Designing a minibinder against an LptE family protein

A protein surface rich in arginine poses an awkward chemical problem. Each arginine ends in a charged group that is comfortable in water, so a binder that covers it has to replace the hydrogen bonds it takes away. At this site, on an LptE family protein from Planctomycetota, the arginines lie on helices among acids, amides and some aromatic and nonpolar side chains, all with demands of their own.

The target sequence is: MRSHLHTMIQILGILLASGCQGLGYSDKPVYYDQVRTVCIQTFENRTFYRDLEFELTAALARRIEAHTPYKIVSDPDRADSVISGQIMEVSQMALSVDPSTGRVEESDLCIKAVVNWKDLRSGQLLLNSQPVEASASRSIVAGQELGYASRLAANRLAQRIVQLMEKPW

The starting design, a helical minibinder of 79 residues, is: GLEQFEEYLREEGVYSEEEIELYMRLFRALERKVGVDYENLSREQLDDIFQELKVFAEYMKDKDPSLSNDDIVRIYENQ

Co-folded model of the target and the binder:
Amino acid sequence: MRSHLHTMIQILGILLASGCQGLGYSDKPVYYDQVRTVCIQTFENRTFYRDLEFELTAALARRIEAHTPYKIVSDPDRADSVISGQIMEVSQMALSVDPSTGRVEESDLCIKAVVNWKDLRSGQLLLNSQPVEASASRSIVAGQELGYASRLAANRLAQRIVQLMEKPW
Amino acid sequence: GLEQFEEYLREEGVYSEEEIELYMRLFRALERKVGVDYENLSREQLDDIFQELKVFAEYMKDKDPSLSNDDIVRIYENQ
């Protein structure tokens, strides 16, 4: 029951975050137009969670192509800009505990990173060591594994990074 | 809607027809679980959902390569 409700809450949160578009406001993002191409440098992974940097890179590339006017190029010498950064830590917090056993039923896995985005023509940092974080909950009662939660959190981190690529205001 | 999103994934050219079928089945399993109406969602909203379905599918295949696509959909729906 709780994992089913938890799944509904997570999905509802995604839909609500995206569902404000079209409420009569200008909800289209504004992007920096001096940059057209982006090279993604694999983030430095300072954690013990293997392969998060590759999951993040793949998710970033897919989301940038799908959600922004920017194009991904693999050669930094041909790119207008470079995104890079560091995955700083992965942490877990208990969200609920079974009152009858004292065991953790749900936990929140959070990934924290810093992001740089440099305009290579001007040398300007569009994002300068910008902190970013994302999380995914896991239901330990429903048998959700840590490996799944960490990949989901990395994908959500990519979503947060893409949101930072929008011009403020 | 979902039909236009399926064609969008096909046009991207990085997924096999078998993979696209799996992802569409996962979309429909999600619809049965929580009642999402995909016809009212933009391509960007559908892509957000797709990315998380893809994480699930890839994780399951990594964890147990012997799982069929039918197995993956069944596990997702019962989760």

All the structures here are computed, and each effect comes from comparing predicted interfaces rather than from a measurement. Every mutant is judged against the parent sequence, meaning the best design so far, which stays in place unless a mutant improves on it.

The starting binder lays its third helix across the site. Binder D47, D48, E52 and D62 pair with target arginines, V55 sits against target Y148, R151, L152 and N155, and Y59 and K63 reach target E145. Nearer the binder's N terminus, E12 and Y15 both engage target R62.

The mutation Y15R is predicted to diminish binding sharply. In the parent sequence, Y15 sits in a binder loop and hydrogen bonds to target R62, whereas the mutant has no reliable placement on the target. Setting one positive charge beside another is a plausible cause.

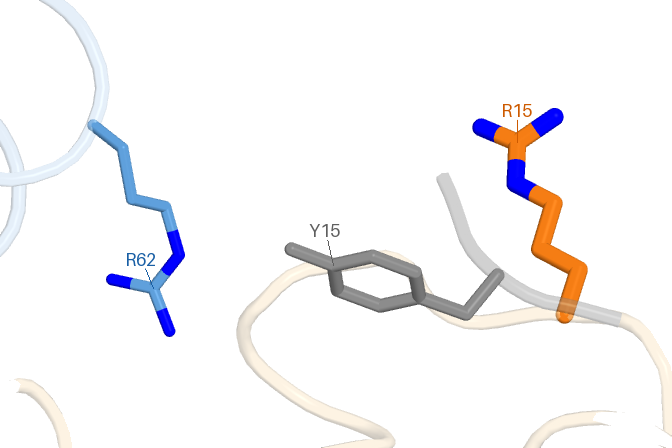
Y15R near target R62, overlaid on the parent's pose, with the old side chain in gray, the new one in orange and target residues in blue. The close-ups each come from a single predicted structure, whose polar contacts are dashed; the description keeps to bonds found in a majority of the models.

F56I, in the third helix, is also predicted to diminish binding severely. The binder's phenylalanine rests against target Y148, and with isoleucine the complex becomes uncertain. Both residues are hydrophobic, but isoleucine is shorter, branched near the backbone and has no ring, so shape may matter here.

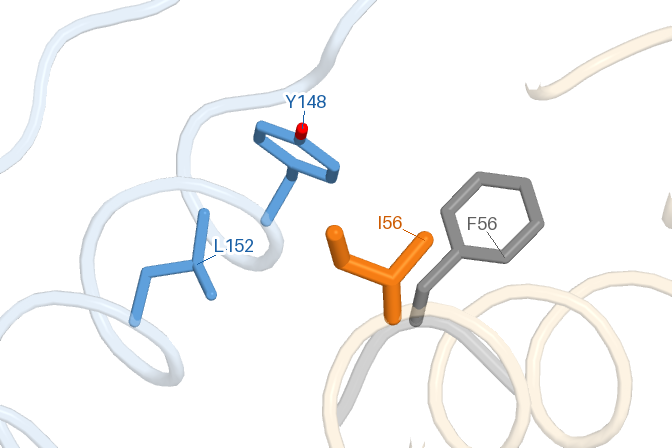
F56I with target Y148 and L152.

Q51I, in the middle of the same helix, is predicted to boost binding. The glutamine lies against target R62 and R63, while the isoleucine touches R63, N155 and Q159 in a shifted pose. Those polar side chains have carbon stems, which probably suit a compact nonpolar neighbor. The shift also rearranges other contacts: binder E12 and Y15 let go of target R62, E12 settles on target A66, and binder Y8 takes over from E44 at target H67. Q51I joins the parent sequence.

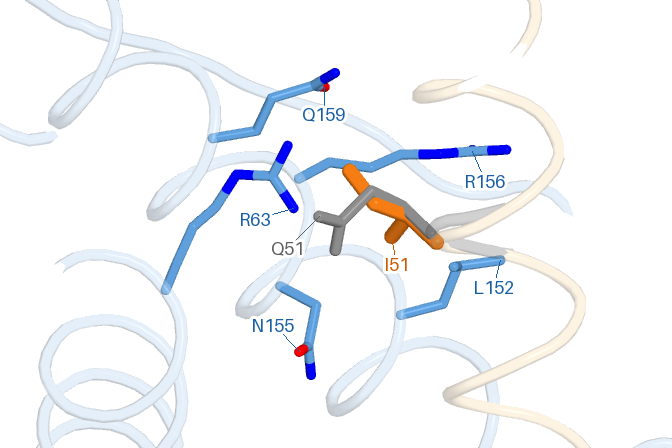
Q51I with target R63, N155 and Q159, the old binder overlaid on the new pose.

Combining R43K with E52Y is predicted to diminish binding greatly. Both lie in the third helix, where R43 only grazes target D27 and K28, and E52 leans on target L152. No dependable pose remains. The lysine keeps its position's charge, whereas the tyrosine removes an acid and adds bulk, but the two effects cannot be separated.

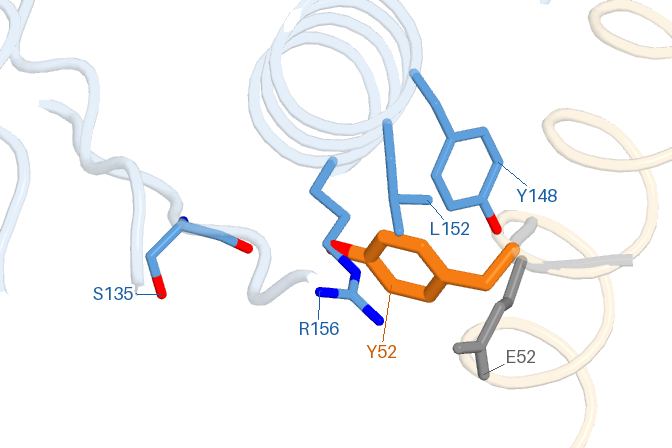
E52Y near target Y148, L152 and R156, overlaid on the parent's pose.

With D47H, predicted binding diminishes drastically. This third-helix aspartate forms a salt bridge with target R63 and a hydrogen bond with target Q159, and without it the binder finds no convincing position. Histidine is larger and mostly neutral, so it is probably a poor substitute for a carboxylate facing arginine.

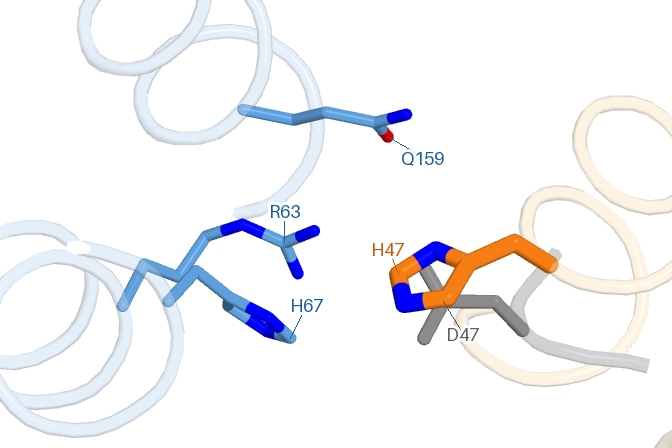
D47H with target R63, H67 and Q159.

The pair E12Q and I51K is predicted to diminish binding steeply, leaving the docking unresolved. In the parent sequence, E12 of the first helix touches target A66, and I51 nestles among target R63, N155 and Q159. One mutation removes a negative charge and the other puts a positive charge beside an arginine. Either could be unwelcome on such a basic surface.

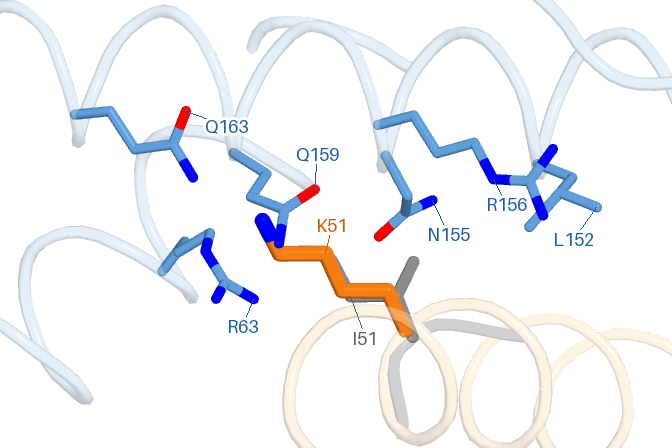
I51K near target R63, N155 and Q159, overlaid on the parent's pose.

E19P together with D48W is likewise predicted to diminish binding by a wide margin. Binder E19, in the second helix, has a salt bridge to target R62, and D48, in the third, hydrogen bonds to target Q159. The mutant cannot be placed with any certainty. Two acids disappear at once, proline can disturb a helix and tryptophan needs much more room, so several explanations are open.

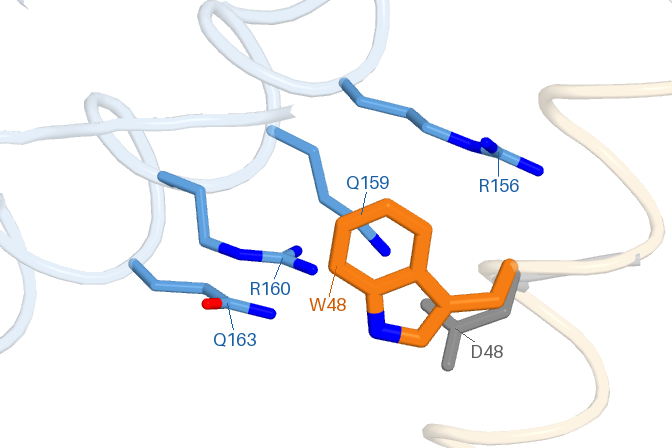
D48W near target R156, Q159 and Q163, overlaid on the parent's pose.

For V14R, the prediction is greatly diminished binding. This loop valine tucks against target R62, E65 and A66, and the arginine version has no settled pose. Although target E65 offers an opposite charge, a long cation may fit badly in a small space that also borders R62.

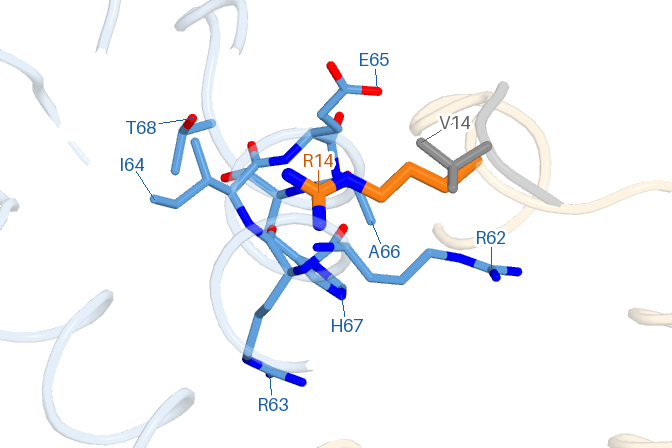
V14R near target R62, E65 and A66, overlaid on the parent's pose.

E44D is predicted to leave binding essentially unchanged. Neither acid makes a lasting contact with the target from this spot in the third helix, and the charge is preserved. The parent sequence keeps E44.

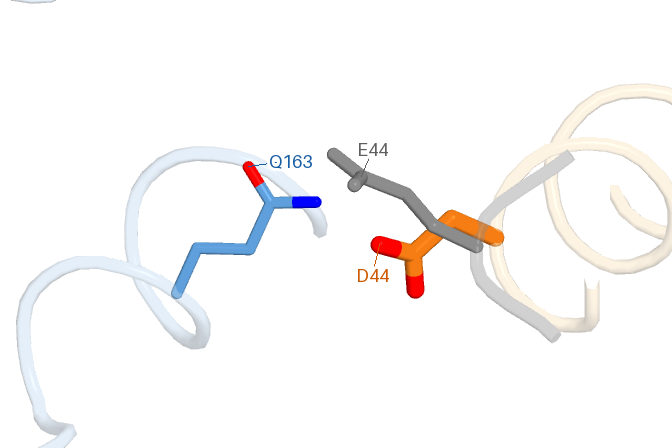
E44D with target Q163.

The double mutant F27Y and R43Y is predicted to boost binding. Binder position 27, in the second helix, has no persistent target contact with either ring. At position 43, an arginine that merely brushes target D27 and K28 gives way to a tyrosine lying against target D27 and P29. Elsewhere, binder E11 gains a salt bridge with target K28, and binder E52 leaves target L152. Aromatic rings often sit well on proline, but this mutant cannot show which mutation is responsible. Both enter the parent sequence.

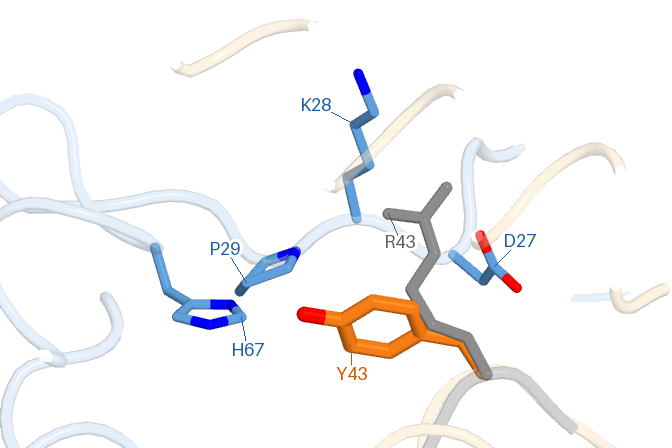
R43Y with target D27, K28, P29 and H67.

E58S is predicted to diminish binding heavily. In the current parent sequence, this third-helix glutamate forms a salt bridge with target R62, and the serine mutant has no trustworthy pose. Serine is short and uncharged, which suggests that this arrangement depends on giving R62 a partner.

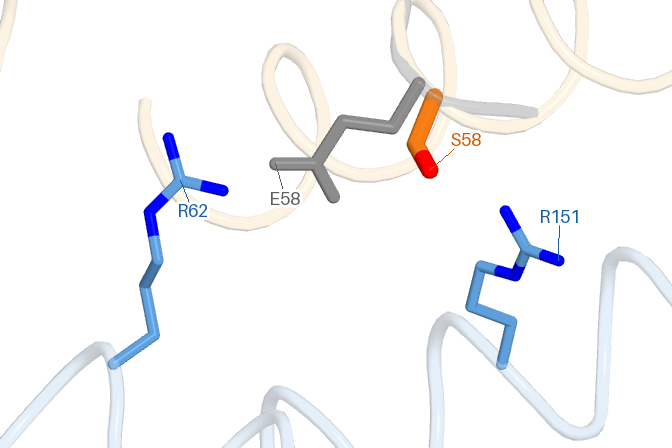
E58S near target R62 and R151, overlaid on the parent's pose.

Next door, Y59L is predicted to diminish binding substantially. The binder's tyrosine hydrogen bonds to target E145 and covers target G147 and Y148. Leucine instead meets target F54 in a shifted pose, and the contacts of binder K63 with target E145 and binder Y43 with target P29 are lost. Tyrosine's combination of a flat ring and a hydroxyl seems to help hold the helix in register.

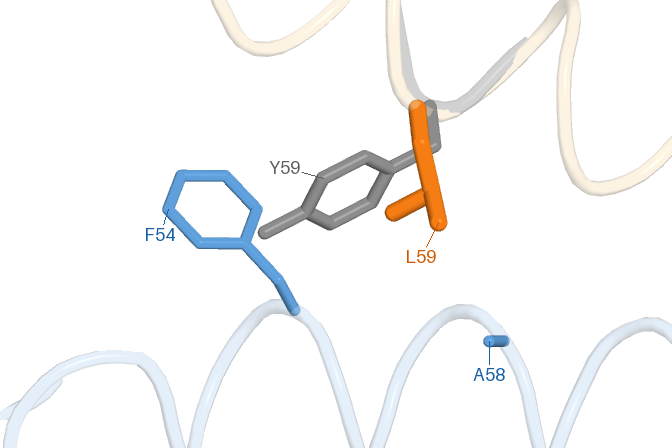
Y59L with target F54 and A58, the old binder overlaid on the new pose.

Making E19S and F56M together is predicted to diminish binding considerably. Serine gives up the salt bridge from binder E19 to target R62, while methionine, like the phenylalanine by this stage, only skims target Y148. Binder E11 also loses target K28, and binder Y43 loses target P29. The missing charge is a tempting explanation, but F56I cautions against assuming that position 56 is harmless.

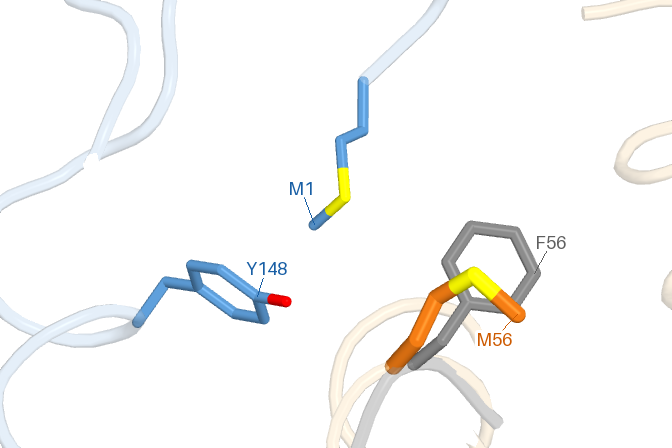
F56M with target M1 and Y148, the old binder overlaid on the new pose.

Y43M is predicted to have little effect on binding. Methionine loses the tyrosine's hold on target D27 and P29, and the salt bridge from binder E11 to target K28 goes too. As the pose shifts, however, binder E52 gains a backbone hydrogen bond with target Y148, and binder K63 rests against target E145. These gains may offset the losses, so the ring does not look indispensable. The parent sequence retains Y43.

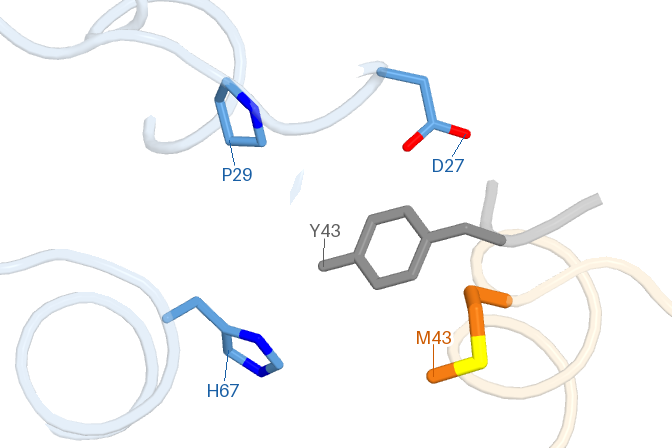
Y43M with target D27, P29 and H67.

K54Y, in the third helix, is predicted to boost binding. The lysine hydrogen bonds to target N155, whereas the tyrosine both lies against target R62 and hydrogen bonds to it. The pose shifts, and binder E12 picks up a hydrogen bond with target H67. A ring and a hydroxyl are good company for arginine, and removing a positive charge near this surface may help too. K54Y becomes part of the parent sequence.

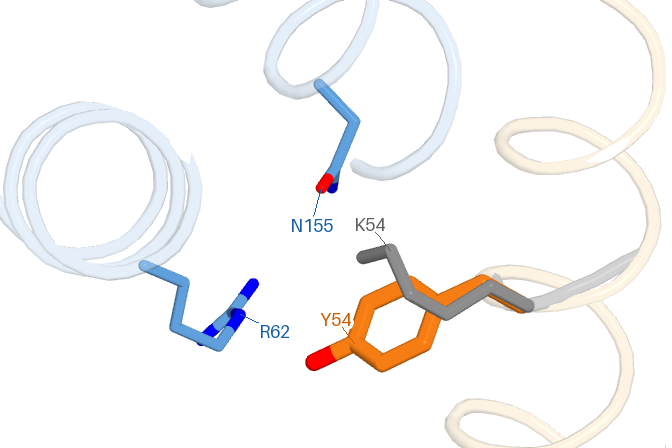
K54Y with target R62 and N155, the old binder overlaid on the new pose.

With S16T, predicted binding stays about level. The pose moves, but neither serine nor threonine makes regular contact with the target from this loop position. The mutation is not kept.

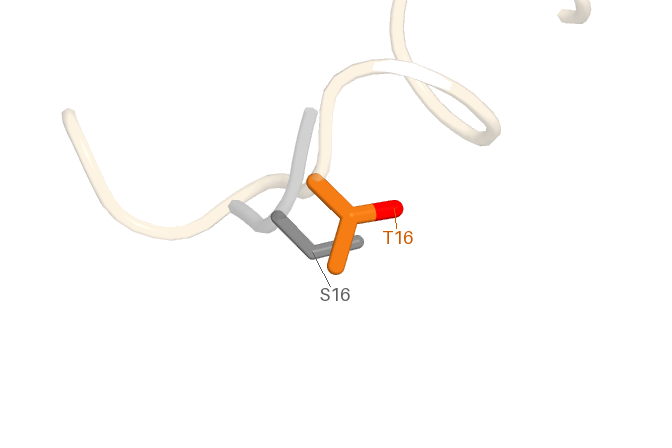
S16T, with no target residue close enough to be drawn.

K61R makes no appreciable difference to predicted binding. It exchanges one positive side chain for another at a third-helix position where neither engages the target, and the parent sequence keeps its lysine.

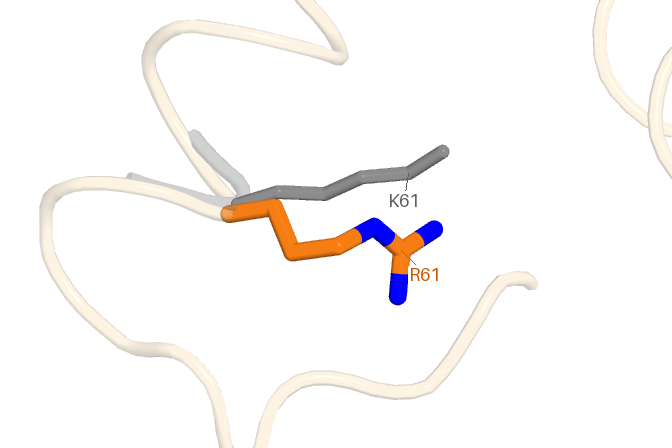
K61R, with no target residue near enough to appear.

E58S, now made in the parent sequence containing Y54, is predicted to leave binding about the same. Here the glutamate only just reaches target R151, and the serine hydrogen bonds to that residue in a shifted pose. The same mutation was very costly when E58 paired with target R62. A likely reason for the difference is that binder Y54 now attends to R62, making the acid expendable. The mutation is not carried forward.

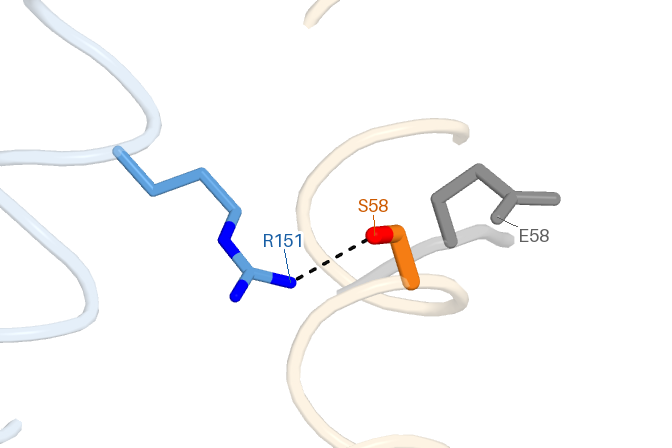
E58S with target R151.

The best design overall carries F27Y, R43Y, Q51I and K54Y. It is predicted to bind far better than the starting design, and its interface is modelled with confidence.

Its sequence is: GLEQFEEYLREEGVYSEEEIELYMRLYRALERKVGVDYENLSYEQLDDIFIELYVFAEYMKDKDPSLSNDDIVRIYENQ

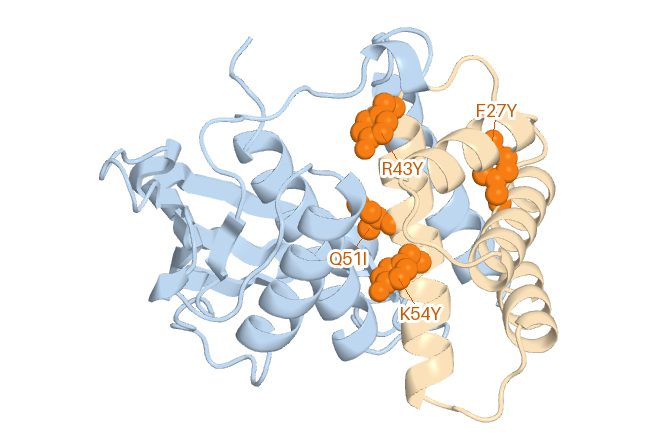
The final complex, with the target in pale blue, the binder in pale orange and the side chains that differ from the start as orange spheres.

The predictions favor a binder whose third helix carries the interface, with compact nonpolar side chains at its center. Binder I51 sits among target R63, N155 and Q159, and V55 rests against target Y148, R151, L152 and N155. Around them, the favored arrangement has an acid at 47 for target R63 and Q159, a tyrosine at 54 for target R62, and a tyrosine at 59 for target E145, G147 and Y148. Binder D48, D62 and K63 add polar contacts with target Q159, R151 and E145, respectively, though none is mutated alone.

At the edge, the predictions favor a small nonpolar residue at binder position 14 against target A66, with Y8 and E12 meeting target H67. Binder Y43 covers target D27, K28 and P29, although methionine is tolerated there. Conservative swaps at 16, 44 and 61 matter little.

They disfavor arginine in the binder loop near target R62, giving up the aromatic rings at 56 or 59, and removing an acid that is paired with a target arginine. Which acids have that job depends on the pose, so the contacts are worth checking again after every accepted mutation.